Student: How does a binder grip exposed beta strands where valines and leucines lie among serines, an asparagine and charged side chains? It has to cover the greasy patches without leaving polar groups stranded. That is the problem at this site on the ATP synthase epsilon chain from Bartonella henselae.

The target sequence is: MENNRVNHFLFELVSPEKPVFSEQVVSVVLPSASGALTVMANHAPLVASIVLGSMYVLTSSGEKLFAVCGGVANITSSGCSVLVERVVVVQHLSFHDLEQRILRVRATLEGDSNDGISHKIEDFFHQLKVGDAGLTEA

The starting minibinder, 70 residues long, is: SDEEIDRAIDRRLRELAEQANTVMNQFRAAHRAGSSRETVDSLYAKLKGLVKEYEEAQREKEAREAAARQ

Folding the sequences together gives this model.
Amino acid sequence: MENNRVNHFLFELVSPEKPVFSEQVVSVVLPSASGALTVMANHAPLVASIVLGSMYVLTSSGEKLFAVCGGVANITSSGCSVLVERVVVVQHLSFHDLEQRILRVRATLEGDSNDGISHKIEDFFHQLKVGDAGLTEA
Amino acid sequence: SDEEIDRAIDRRLRELAEQANTVMNQFRAAHRAGSSRETVDSLYAKLKGLVKEYEEAQREKEAREAAARQ
Repeated sequence: MENNRVNHFLFELVSPEKPVFSEQVVSVVLPSASGALTVMANHAPLVASIVLGSMYVLTSSGEKLFAVCGGVANITSSGCSVLVERVVVVQHLSFHDLEQRILRVRATLEGDSNDGISHKIEDFFHQLKVGDAGLTEA
Repeated sequence: SDEEIDRAIDRRLRELAEQANTVMNQFRAAHRAGSSRETVDSLYAKLKGLVKEYEEAQREKEAREAAARQ
């Protein structure tokens, strides 16, 4: 490729317990409260709430996929920082499969209490992490 | 005036975003330093508070934009 000058920005993903991901990236799609938010270099400053959803990160070396729930995205001229309460690095599911699983659990949350919603989300992340690890076709 | 109010809301949103960035940097630094869980939790709580203020200001901005279209 003659020109690979797509602008990059620093993207950092952290949880309250530990850092998760920190790289220069081409783009990130975040599940914000107002819908999917695409962040690229030189995006205007923004703060957004992060809701249950998939987070898609495009780097020069490939794509990274995360399931996330609860948190904040903070976009500045120097980069994008995202803090999430729940995160799973999704290594083996496709984006489509992850989206289908998220849609299914989201449907089960309607009409539930806050305690029931929190429990179902916690269960979903536990099951996703276990299930994704099992997709190594062991 | 309406223009002055709109500029004040935009400035508040910018200031809240800058404060959120500062707290996010403190959070990352605390992680790198191995700070106590209490310190890390306090920074997260502060960040959540800033986001709540930002979202309130953003809703005010959206309501004013909707009214202006009428």

Tutor: The binder lays two helices across those strands and their neighbouring loops. Every structure and binding effect we discuss is computed, not measured. Each variant is built on the best design so far, the current lead, and compared with it.

Student: What does R28L do, in helix 1?

Tutor: It is predicted to improve binding greatly, and becomes the current lead. Arg28 forms a salt bridge with target Glu12 and a hydrogen bond with target Ser81. Leucine gives these up and rests against target Val14. Exposed polar interactions must compete with water, so covering a nonpolar patch may be worth more here.

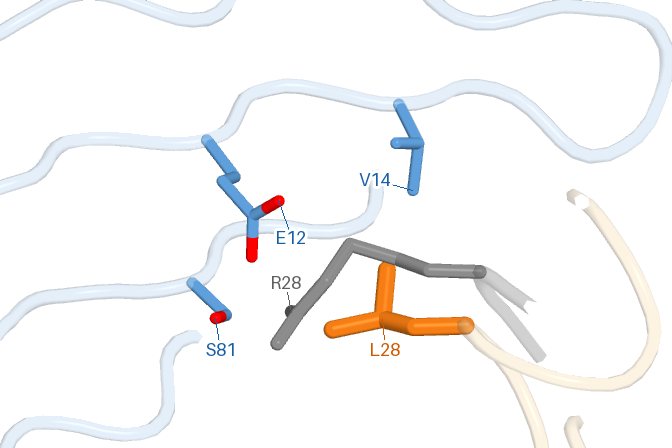
R28L, with the old side chain in gray, the new one in orange, and target Glu12, Val14 and Ser81 in blue. Dashes in these pictures mark polar contacts in a single prediction; the text goes by what most predictions agree on, which may be fewer bonds.

Student: And Y54V, in helix 2?

Tutor: That is predicted to impair binding severely, so Tyr54 stays. Its ring lies against target Leu46 and Val47, whereas valine makes no lasting contact with the target. Valine is hydrophobic, but apparently too short to cross the gap.

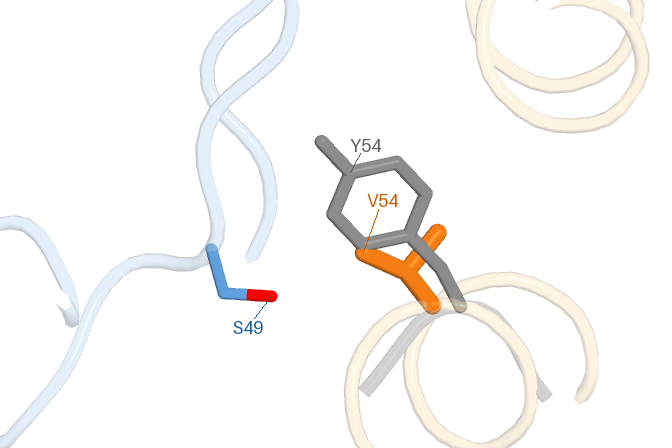
Y54V with target Ser49, the old binder superimposed on the new pose.

Student: What about A20V, in helix 1?

Tutor: It is predicted to diminish binding and is set aside. Either side chain touches target Val47. With valine, however, binder Val51 loses its own contact with that residue, and binder Glu55 loses its hydrogen bond to the backbone of target Ser49. The added bulk may nudge helix 2 out of place.

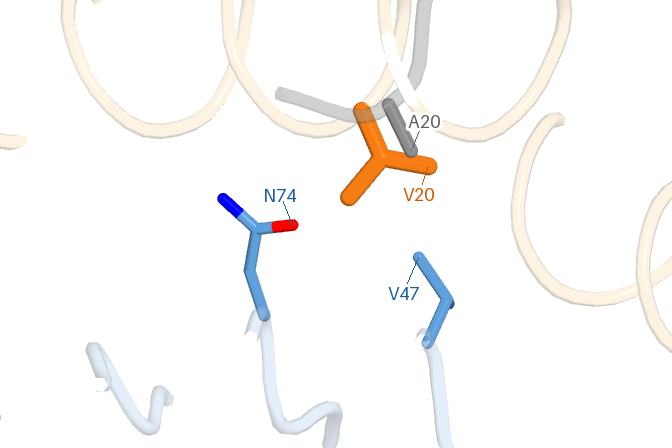
A20V beside target Val47 and Asn74.

Student: How does L47K fare, in helix 2?

Tutor: Lysine is predicted to impair binding sharply. Binder Leu47 sits against target Val72, and the variant has no reliable placement on the target. A likely reason is the cost of drawing a charge out of water onto a nonpolar surface.

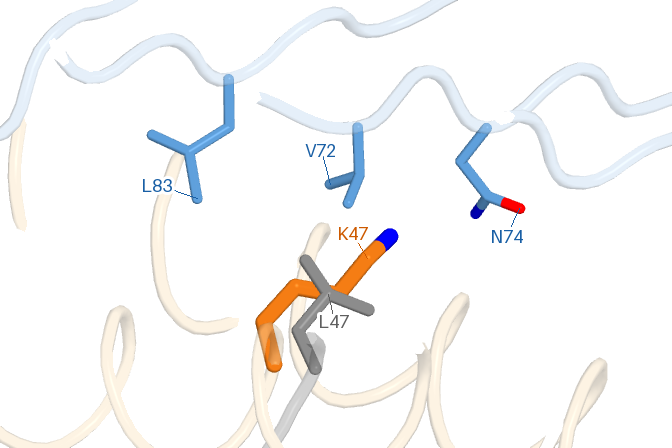
L47K with target Val72, Asn74 and Leu83.

Student: And L47G, which removes that side chain?

Tutor: This too is predicted to diminish binding greatly, and the bound arrangement is uncertain. Glycine offers nothing to cover target Val72, and its flexibility may also destabilize the helix.

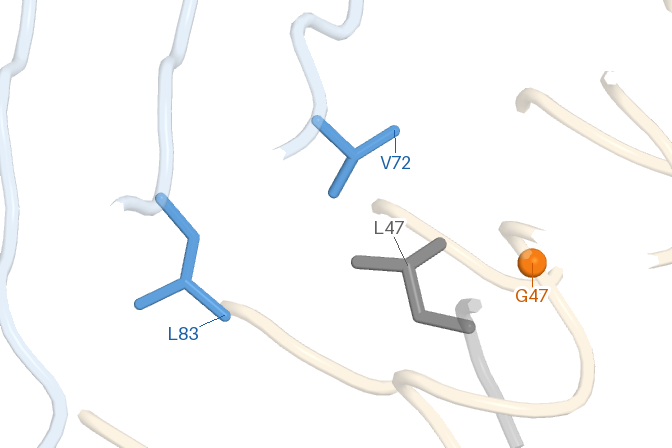
L47G near target Val72 and Leu83.

Student: What happens with a large ring there, L47W?

Tutor: It is predicted to impair binding heavily, again without a trustworthy pose. Tryptophan may be too bulky for the space beside target Val72. Together, these replacements suggest a need for a medium-sized nonpolar side chain, and the current lead keeps Leu47.

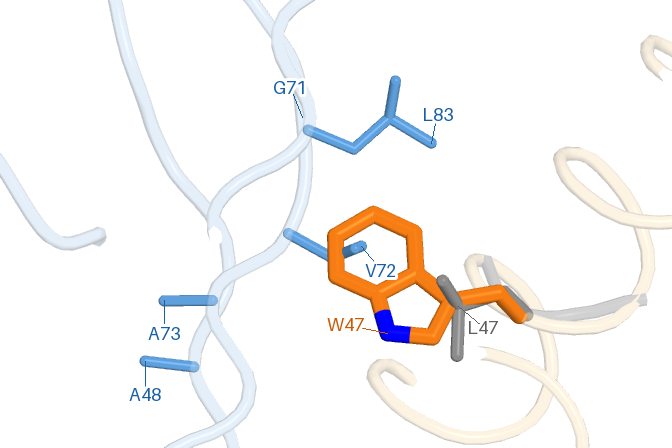
L47W superimposed on the earlier design's pose, with target Ala48, Gly71, Val72, Ala73 and Leu83.

Student: One turn along helix 2, what does V51Q do?

Tutor: The change is predicted to diminish binding, so it is dropped. Binder Val51 nestles among target Val47, Ala48, Ser49 and Val72. Glutamine loses the Ala48 contact and adds a hydrogen bond to Ser49, while binder Glu55 loses its packing against that serine and its bond to the serine's backbone. The longer side chain seems to gain its bond at a neighbour's expense.

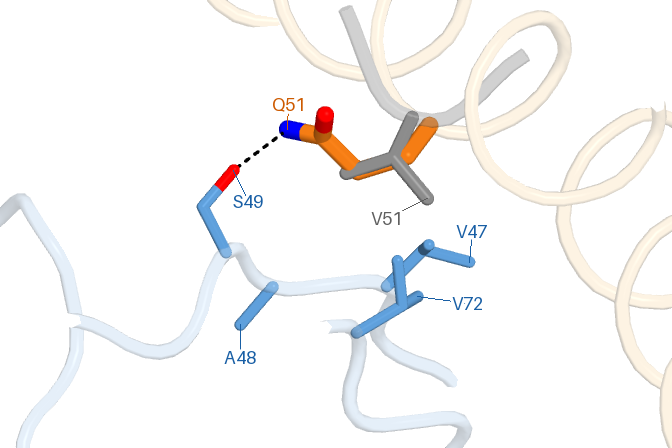
V51Q among target Val47, Ala48, Ser49 and Val72.

Student: Back in helix 1, what about N21K?

Tutor: It is predicted to impair binding by a wide margin, and Asn21 remains. That asparagine touches target Asn74 and hydrogen bonds with it; with lysine, the binder cannot be placed with confidence. A short amide can both donate and accept hydrogen bonds, which probably suits this partner better than a long, charged donor.

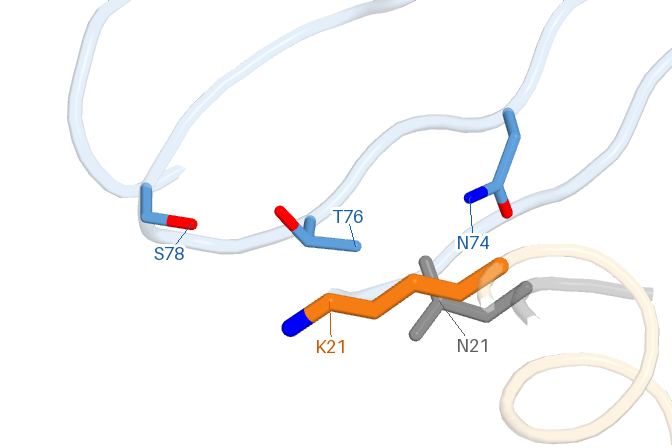
N21K with target Asn74, Thr76 and Ser78.

Student: How does Y54E compare with the current lead?

Tutor: Glutamate is predicted to diminish binding drastically, so tyrosine is retained. No dependable pose emerges, but a carboxylate is plausibly a poor substitute for a ring over target Leu46 and Val47. Taken with the valine variant, this suggests the position needs both reach and a broad nonpolar face.

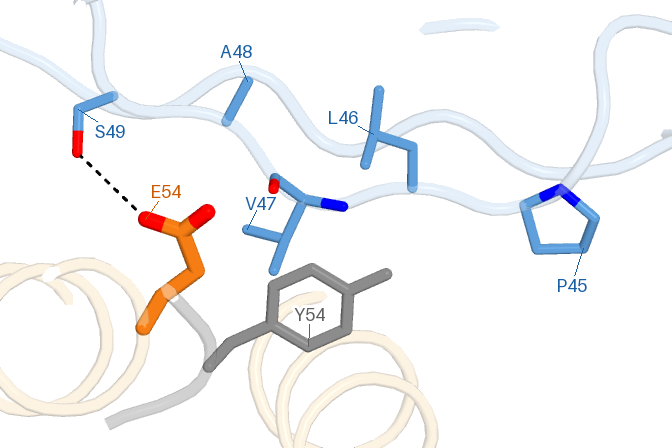
Y54E alongside the target stretch from Pro45 to Ser49.

Student: What about V40W, early in helix 2?

Tutor: That is predicted to boost binding, and it joins R28L in the current lead. Val40 only grazes target Pro16, while tryptophan lies against both Ser15 and Pro16. Nearby, contact with target Val14 passes from binder Leu28 to binder His31. Aromatic rings often pair well with proline, and the indole probably fills space that valine leaves open.

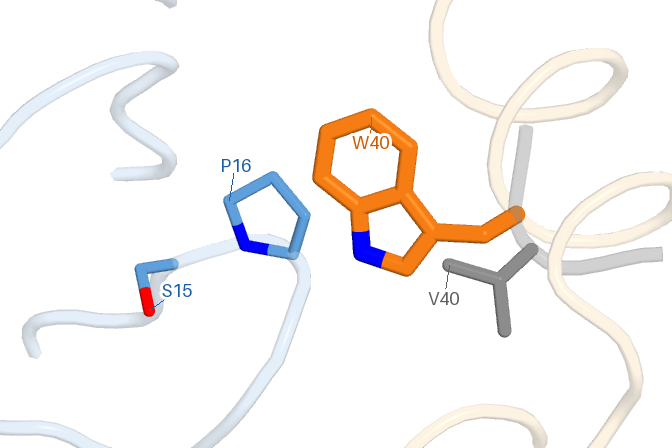
V40W next to target Ser15 and Pro16.

Student: And E55Q, farther down that helix?

Tutor: It is predicted to impair binding and is not kept. Glu55 hydrogen bonds to both the backbone and the side chain of target Ser49, but glutamine holds only the side chain. A carboxylate accepts hydrogen bonds at either oxygen, so exchanging one for an amide nitrogen may spoil the arrangement.

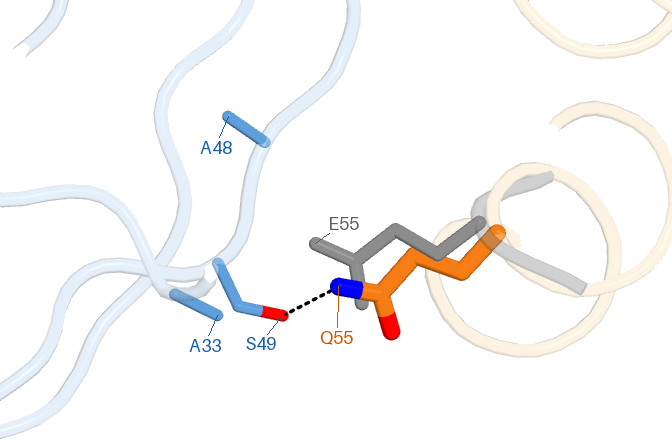
E55Q with target Ala33, Ala48 and Ser49.

Student: What does E55H give?

Tutor: Histidine is also predicted to diminish binding, leaving the current lead unchanged. It merely brushes target Val47, Ala48 and Ser49, and the hydrogen bonds to the serine disappear. Its ring presumably cannot put an acceptor where glutamate does.

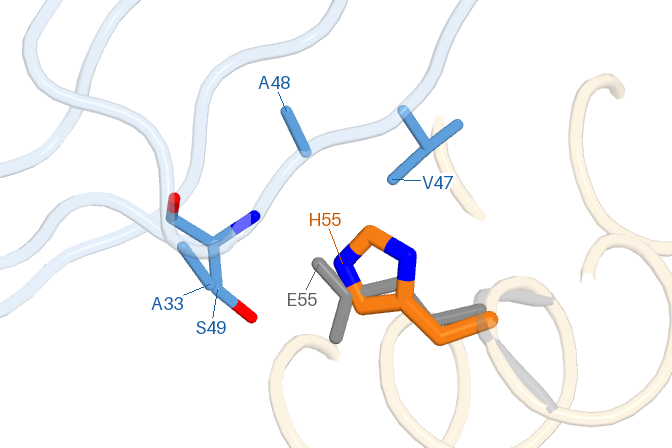
E55H with target Ala33, Val47, Ala48 and Ser49.

Student: How about H31R, near the end of helix 1?

Tutor: This is predicted to leave binding about the same, so His31 stays. Both residues contact target Val14 and Lys18 and hydrogen bond to the backbone of Ser15. Arginine also bonds to the target backbone at Pro16 and Glu17. The cost of ordering and dehydrating a long, charged side chain may cancel that gain.

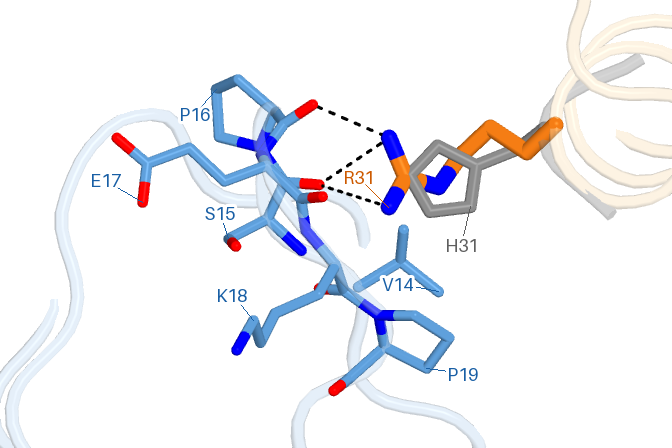
H31R beside the target segment from Val14 to Pro19.

Student: And arginine in helix 2, with E55R?

Tutor: It is predicted to impair binding, and Glu55 is kept. Arginine abandons the hydrogen bonds to target Ser49 and only skims target Ala33 and Ser34. As with glutamine and histidine, binder Ala20 gains contact with target Val47, evidently without compensating. All these replacements lose the bond to the serine's backbone, which suggests that it matters.

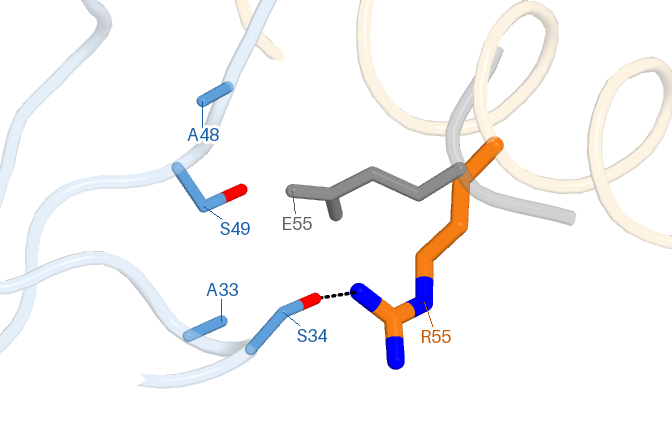
E55R with target Ala33, Ser34, Ala48 and Ser49.

Student: What is the effect of V51I?

Tutor: Isoleucine is predicted to diminish binding greatly, so valine remains. Both touch target Val47, Ala48 and Val72, and the contacts do not explain the difference. Since glutamine is also larger than valine, limited room is one possibility.

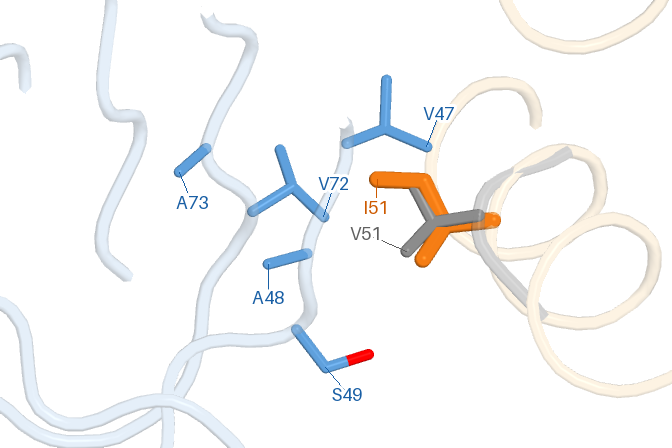
V51I among target Val47, Ala48, Ser49, Val72 and Ala73.

Student: What about F27N, in helix 1?

Tutor: The variant is predicted to improve binding and becomes the current lead. Asparagine touches target Leu83, just as phenylalanine does. The gains appear elsewhere: binder Leu28 now meets target Val14 and Leu83, and binder Arg37 forms a salt bridge with target Glu17. Removing the large ring may let these residues settle closer.

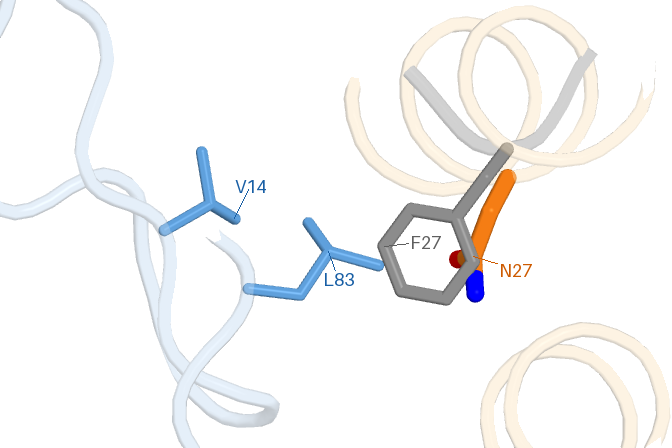
F27N with target Val14 and Leu83.

Student: And W40L on that design?

Tutor: It is predicted to impair binding, so Trp40 stays. Tryptophan now spans target Pro16 and Leu83, whereas leucine scarcely reaches the proline. Binder Leu28 also loses touch with target Leu83, among other shifts. Like valine, leucine seems too small for this space.

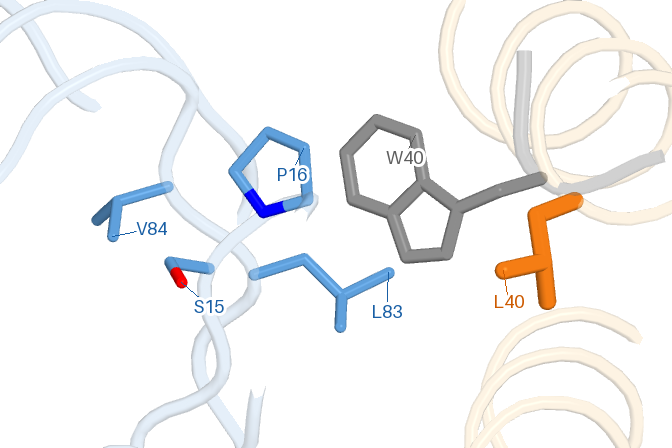
W40L with target Ser15, Pro16, Leu83 and Val84.

Student: Which design comes out best overall?

Tutor: The one carrying R28L+V40W+F27N, a combination that is predicted to boost binding greatly over the start, with a confidently modelled interface.

Its sequence is: SDEEIDRAIDRRLRELAEQANTVMNQNLAAHRAGSSRETWDSLYAKLKGLVKEYEEAQREKEAREAAARQ

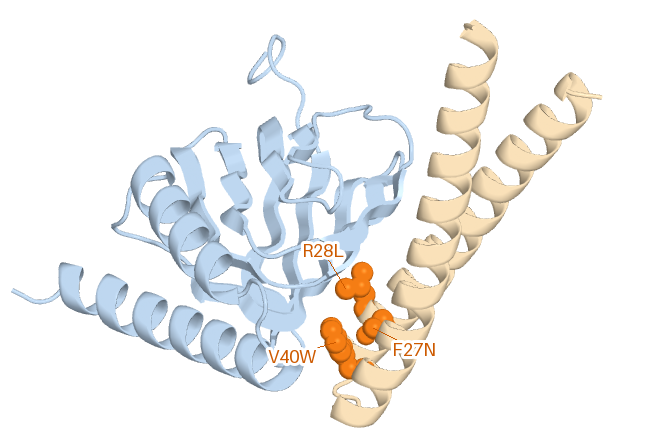
The whole final complex, with the target in pale blue, the binder in pale orange, and the side chains changed by R28L+V40W+F27N as orange spheres.

Student: So what does this target want from a binder?

Tutor: The predictions favor nonpolar side chains sized to each patch. On helix 2, that means a large aromatic at 40 over target Pro16 and Leu83, leucine at 47 against target Val72, a compact valine at 51 among target Val47, Ala48 and Val72, and tyrosine at 54 reaching target Leu46 and Val47. On helix 1, they favor leucine at 28 against target Val14 and Leu83, beside asparagine rather than phenylalanine at 27.

They also favor well-placed polar partners: binder Asn21 for target Asn74, binder Glu55 for target Ser49, and histidine or arginine at 31 for the target backbone around Ser15. In the final model, binder Met24 and Tyr44 help cover target Leu83, and Tyr44 hydrogen bonds to target Gly71 and Glu85. Binder Arg32, Arg37 and Lys48 pair with target Glu12, Glu17 and Glu85, respectively. No variant tests those salt bridges, Met24 or Tyr44 directly.

The predictions argue against a charge at binder position 47 or 54, shrinking 40, 47 or 54, adding bulk at 20, 47 or 51, and disturbing the hydrogen bonds from 21 and 55.